Student: The target is a bacterial FeoA-like domain-containing protein: MKLNELGKGETAMIDAFHLPFEIERRLLALGMTPGTTVDVVDRKGKGVMIVTVRGTRFAMGYNLTRNVDVTREVYHG

The starting antibody Fv is: VH: EVQLVQSGGGLVKPGGSLRLSCAASGITFSGYDASWVRQAPGKGLEWVSVIYLLGSTKYADSVKGRFTISRDNSKNTLYLQMNSLRAEDTAVYYCARGSEELLFLLLFAYWGQGTLVTVSS VL: DIQMTQSPSSLSASVGDRVTITCRASQSIYYDLNWYQQKPGKAPKLLIYAAYILQSGVPSRFSGSGSETEFTLTISSLHPDDFATYYCQQSFFLSPITFGQGTKVEIK

Here is the predicted structure of the unmutated complex.
């Protein structure tokens, strides 16, 4: 499933990126890699998602979140 | 309390050079996307250049090879080095910085007051 | 490059009117569109980002809508302070940044 399909309070593991090479390098440098856990903190409008990765908070646009494959964790809560 | 204070600019002949400065207080340039945007007299806004939070740069085609964006984190200052100036570079130049949130959406949340550059014989 | 076309180029309106400004992109930019207000002699001010999100400190009479190629800025009830020029701006991925040509809102 895609990262942008997650709701507030949900947690998932990043599986893969389908993004331009330069954008993937920026995400990697900020600690977002396959195998990393992402927690959805909030959603703003239709195009922005607030997440936490390794304790760091990020705001991500729709163009990013629609191109990130994730696996939802069974428990969230 | 947040300010982007611009300096530099003025009248220069075609082929000349200028360096624009944009000093920040109350916010930082380090770790944020920062840009230059220009506006020719009576015209709309035109993006000129960006320096991204990790240091890579991009330029509008109209200024590639002539303009260089840079920042000095120790002085909390953004620069635009403008070389080989042409009449069509005549504009008010604004510095701008992105949001405090880590967005991968380039936007201009903070603006300097603008600096006029006139390129004329 | 992604071309941004605004309409109308100008409009005249009275205080209290509902004003609608449209911005069209030459290709899909999903939600990667921002709106700015500029008054004469002043720097632009960010109003709305990511098509929908109201910037902190901006009055709630401003709203944004749209996606893909067509976007709208709406002022629900025009105030004297709202006479200005409005610009849309796309920031689609690594594409060069482009602005619409602007829409001037004048008092009738």

Where do they meet?

Tutor: The modelled site spans a helix carrying target E22, I23 and R26, a lysine-bearing stretch from K44 to V48, and the region around Y62 and N63. Structures and outcomes here are all computed, with no experimental measurements behind them. HC and LC mark the antibody's heavy and light chains, each numbered sequentially; unmarked residues are the target's.

Student: HC L54, in CDR-H2, lies against R26. What does HC L54I do?

Tutor: Predicted binding is essentially unchanged. Isoleucine also meets R26, so either branched shape seems to serve. The starting sequence remains the working design.

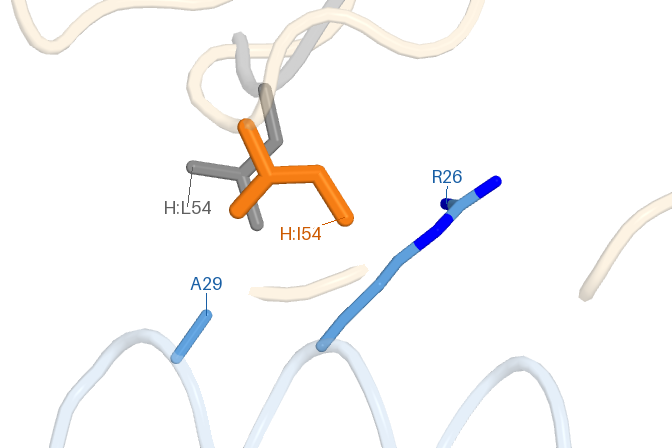
HC L54I beside R26 and A29, with the old side chain gray, the new one orange and target residues blue. Only one of the repeated predictions is pictured each time, with dashes for its possible hydrogen bonds; a bond that most other predictions lack is treated as absent in the text.

Student: LC F93, in CDR-L3, touches L19, P20 and N63. What about LC F93N?

Tutor: This mutant is a far poorer predicted binder, with no reliable placement on the target. A small polar amide probably cannot replace a ring covering the nonpolar L19 and P20.

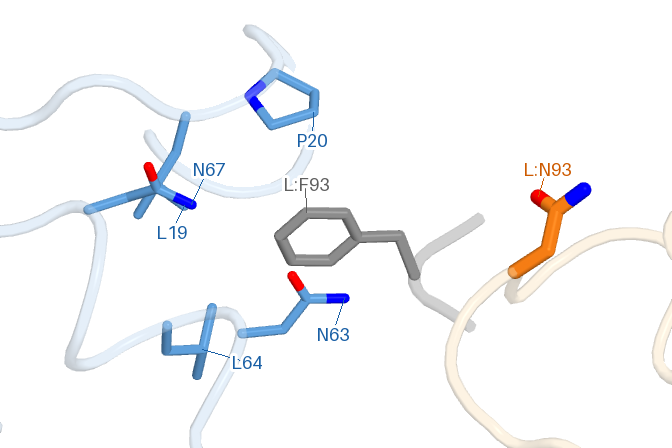
LC F93N, overlaid on the earlier pose, with L19, P20 and N63.

Student: LC Y31, in CDR-L1, rests on K46, G47 and Y62. And LC Y31D?

Tutor: It is expected to bind about as well. Aspartate keeps only Y62, and some contacts elsewhere go, including HC E101's salt bridge to K44. The contacts do not explain why so little changes.

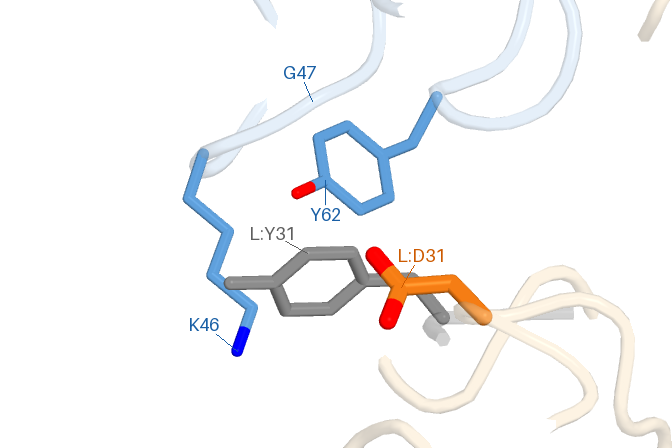
LC Y31D with K46, G47 and Y62.

Student: Its neighbor LC Y30 contacts Y62, N63 and R66, hydrogen-bonding to the last. How does LC Y30L fare?

Tutor: It is computed to be highly unfavorable, and the complex has no dependable pose. Leucine may fit this partly polar spot badly, bringing bulk without a hydrogen-bonding group.

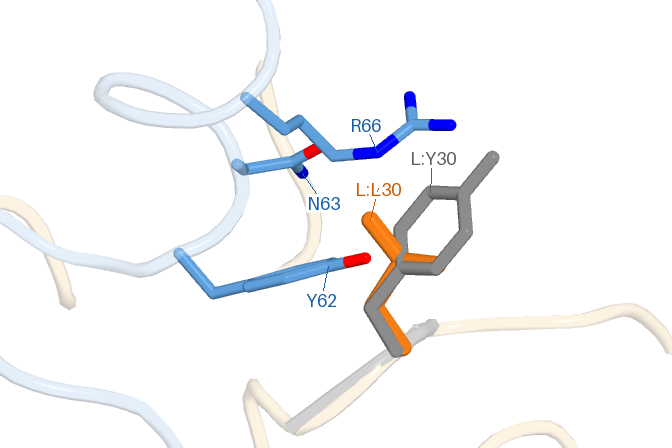
LC Y30L, overlaid on the earlier pose, with Y62, N63 and R66.

Student: LC L94, in CDR-L3, sits against P20, E22 and I23. What happens with LC L94R?

Tutor: The mutant is expected to be a weaker binder, and its position is uncertain. Arginine could in principle pair with E22, but P20 and I23 likely prefer a nonpolar partner.

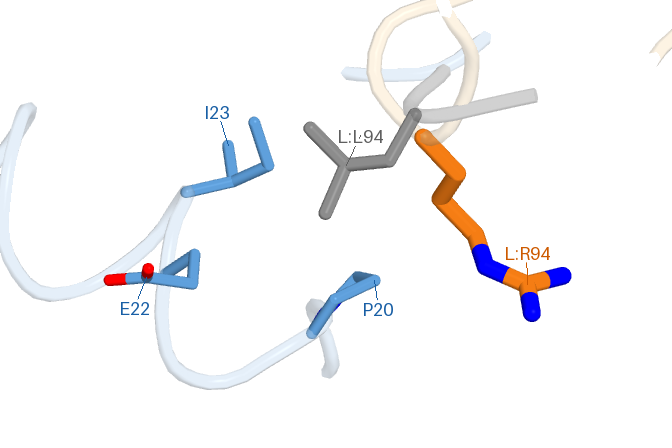
LC L94R with P20, E22 and I23.

Student: In CDR-L2, LC Y52 leans on K46. What of LC Y52D?

Tutor: That is a better predicted binder, and it becomes the working design. Aspartate touches G45 and hydrogen-bonds to the K46 backbone. A short acceptor probably suits this exposed loop, and the nearby lysines may welcome its charge, though no salt bridge appears.

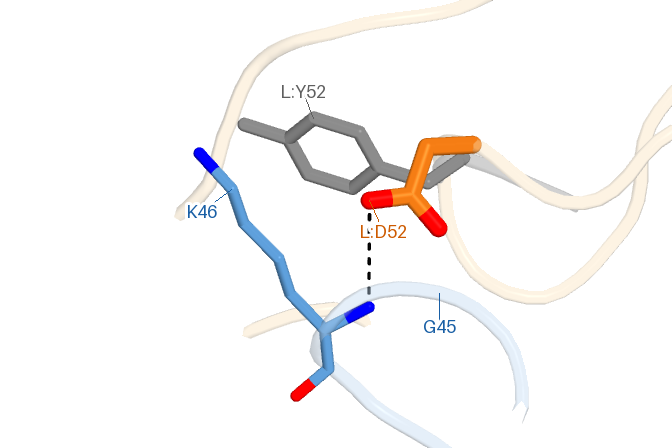
LC Y52D with G45 and K46.

Student: LC F92, in CDR-L3, contacts N63. Does LC F92Y matter?

Tutor: The substitution is computed to be neutral and is not kept. The ring still meets N63, and the hydroxyl apparently adds nothing.

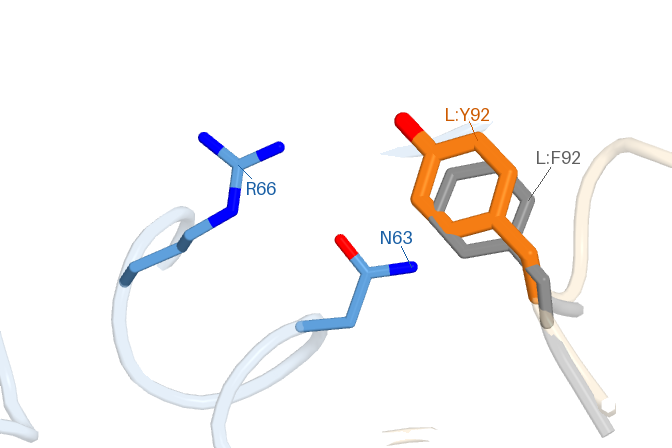
LC F92Y with N63 and R66.

Student: LC Y30 still has Y62, N63 and its hydrogen bond to R66. What about LC Y30G?

Tutor: This one is expected to be a stronger binder and is carried forward. Glycine only grazes Y62 and N63, but the LC I29 backbone now hydrogen-bonds to N63, and LC L94 gains contact with E22 and R26. Removing the side chain may let the loop settle closer, whereas leucine gave up tyrosine's hydrogen bond without freeing that room.

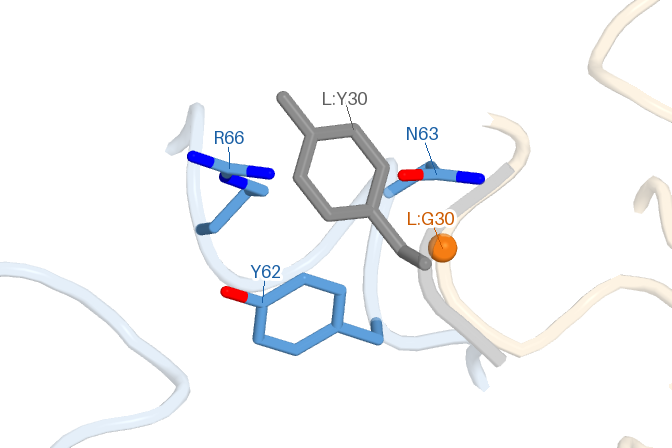
LC Y30G with Y62, N63 and R66.

Student: HC L102, in CDR-H3, touches V48 and A59. How does HC L102P do?

Tutor: It is computed to be favorable and joins the working design. Proline lies against L30 and F58, and its backbone hydrogen-bonds to R26. HC D33 gains a salt bridge to R26, while CDR-H2 shifts: HC L53 meets R26, HC L54 trades L30 for R25, and HC Y52 and HC S56 let go of R26. Proline's rigidity may hold CDR-H3 in a shape that supports this arrangement.

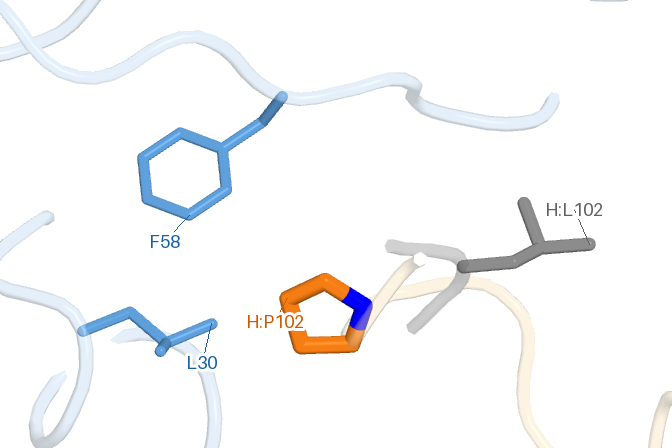
HC L102P with L30 and F58, the previous binder overlaid on the new pose.

Student: LC F93 now touches I23 as well as L19, P20 and N63. What does LC F93N do in this setting?

Tutor: It is a poorer predicted binder here too. Asparagine holds no lasting contact, and the LC I29 hydrogen bond and LC F92 contact with N63 go. HC L105 reaches I23 and LC D32 switches to N63's backbone, but these apparently cannot make up for the ring.

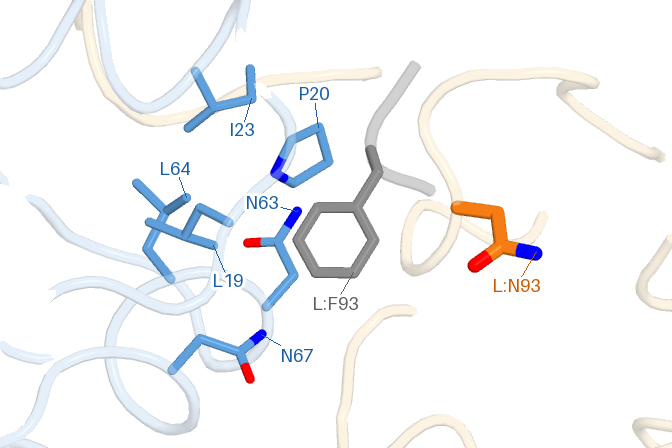
LC F93N with L19, P20, I23 and N63.

Student: And LC Y31L, where tyrosine covers K46, G47 and Y62?

Tutor: Expected binding stays about level, so tyrosine remains. Leucine keeps K46 and Y62. The hydrogen bond from framework LC Y49 to K44 goes, perhaps offset by new contacts such as HC F104 on G61.

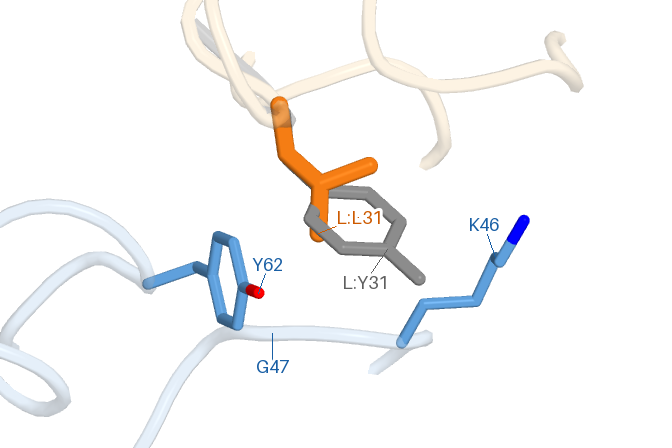
LC Y31L with K46, G47 and Y62.

Student: LC I53, in CDR-L2, sits on K44 and V48. What about LC I53Y?

Tutor: The substitution is computed to be unfavorable. Tyrosine retains K44 but loses V48, suggesting that a compact aliphatic side chain fits against the valine better than a long ring.

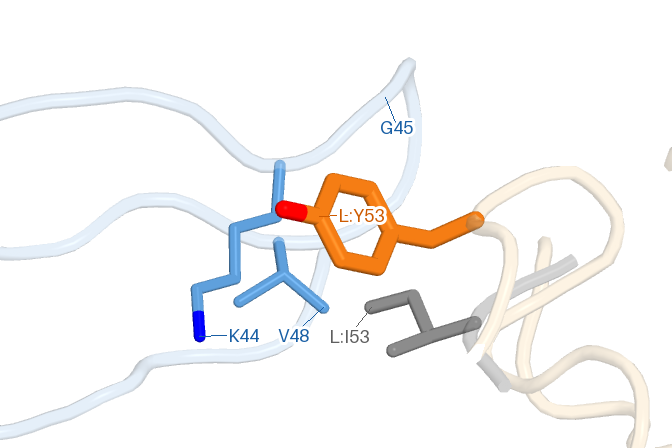
LC I53Y with K44, G45 and V48.

Student: HC E101, in CDR-H3, now rests on A59. What follows from HC E101R?

Tutor: A weaker binder is expected. Arginine only brushes R57 and A59. HC E100 gains a salt bridge to K44, but HC D33 loses its own to R26, and CDR-H2 slips back toward its earlier contacts. Added positive charge near R57 may unsettle the interface.

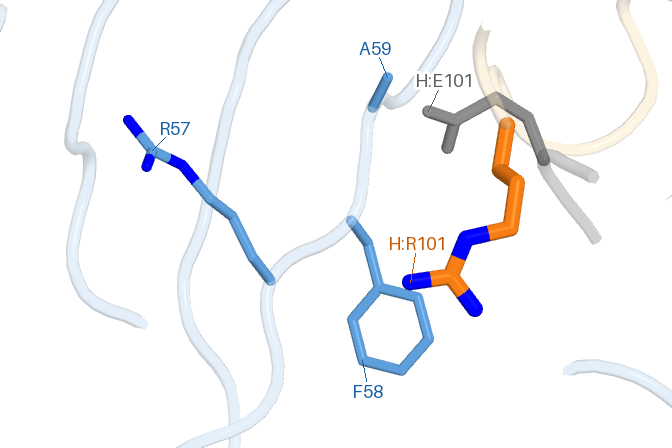
HC E101R with R57, F58 and A59.

Student: LC D32, in CDR-L1, hydrogen-bonds to N63. How about LC D32E?

Tutor: That mutant is a poorer predicted binder. Glutamate still touches N63 but loses the hydrogen bond, although HC L54 picks up R26. With charge unchanged, the extra methylene probably misplaces the carboxylate.

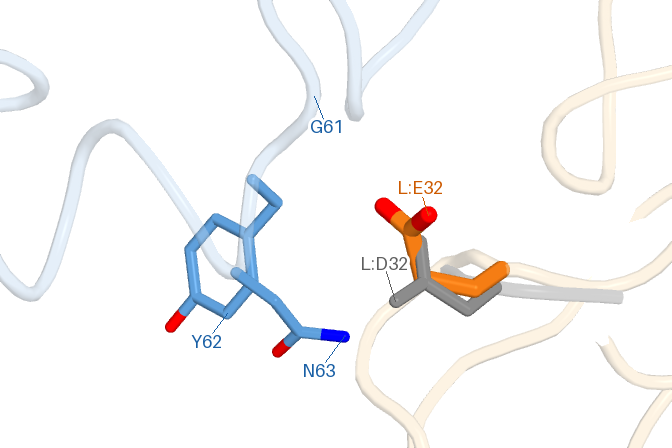
LC D32E with G61, Y62 and N63.

Student: LC Y31 lies on K46, G47 and Y62. What does LC Y31F change?

Tutor: Predicted binding is much the same, and the working design stands. Phenylalanine keeps all three contacts, while HC L103 loses M32. With aspartate and leucine also tolerated, this position seems undemanding.

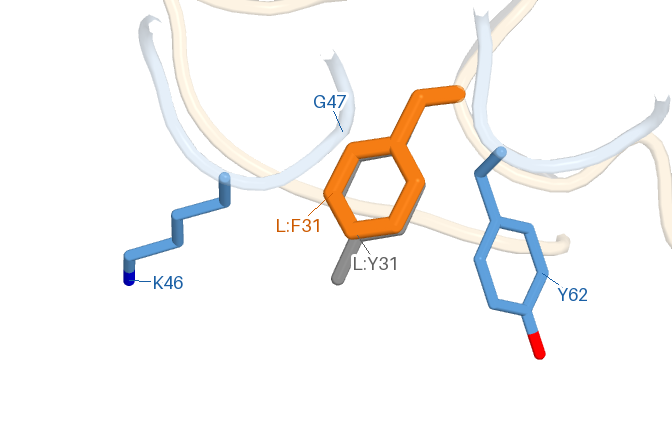
LC Y31F with K46, G47 and Y62.

Student: Which design comes out best overall?

Tutor: The one combining LC Y52D, LC Y30G and HC L102P. It is a far better predicted binder than the start, with a confidently modelled interface.

Its sequence is: VH: EVQLVQSGGGLVKPGGSLRLSCAASGITFSGYDASWVRQAPGKGLEWVSVIYLLGSTKYADSVKGRFTISRDNSKNTLYLQMNSLRAEDTAVYYCARGSEEPLFLLLFAYWGQGTLVTVSS VL: DIQMTQSPSSLSASVGDRVTITCRASQSIGYDLNWYQQKPGKAPKLLIYAADILQSGVPSRFSGSGSETEFTLTISSLHPDDFATYYCQQSFFLSPITFGQGTKVEIK

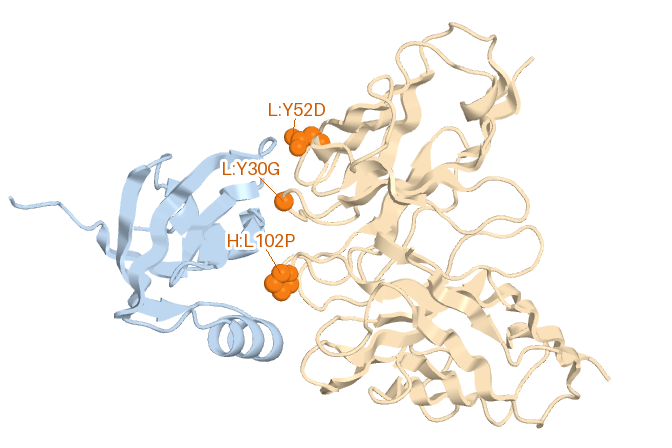
The whole final complex, with the target pale blue, the binder pale orange and the changed side chains as orange spheres.

Student: So what does this target want from a binder?

Tutor: The predictions favor nonpolar cover for L19, P20 and I23, from a ring at LC 93 and leucine at LC 94, and compact isoleucine at LC 53 against V48. In CDR-H3 they favor proline at HC 102, beside HC L103 and HC F104, which cover the hydrophobic patch including L27, L30, V48 and M60, though neither was varied.

They also favor precisely placed polar contacts. N63 takes hydrogen bonds from LC D32 and the LC I29 backbone, with glycine at LC 30 apparently making room. The K46 backbone takes one from LC D52, and R26 engages HC D33 and the HC P102 backbone. LC 31, LC 92 and HC 54 tolerate the substitutions tried.

The predictions argue against asparagine at LC 93, arginine at LC 94 or HC 101, leucine at LC 30, tyrosine at LC 53, and lengthening LC D32 to glutamate.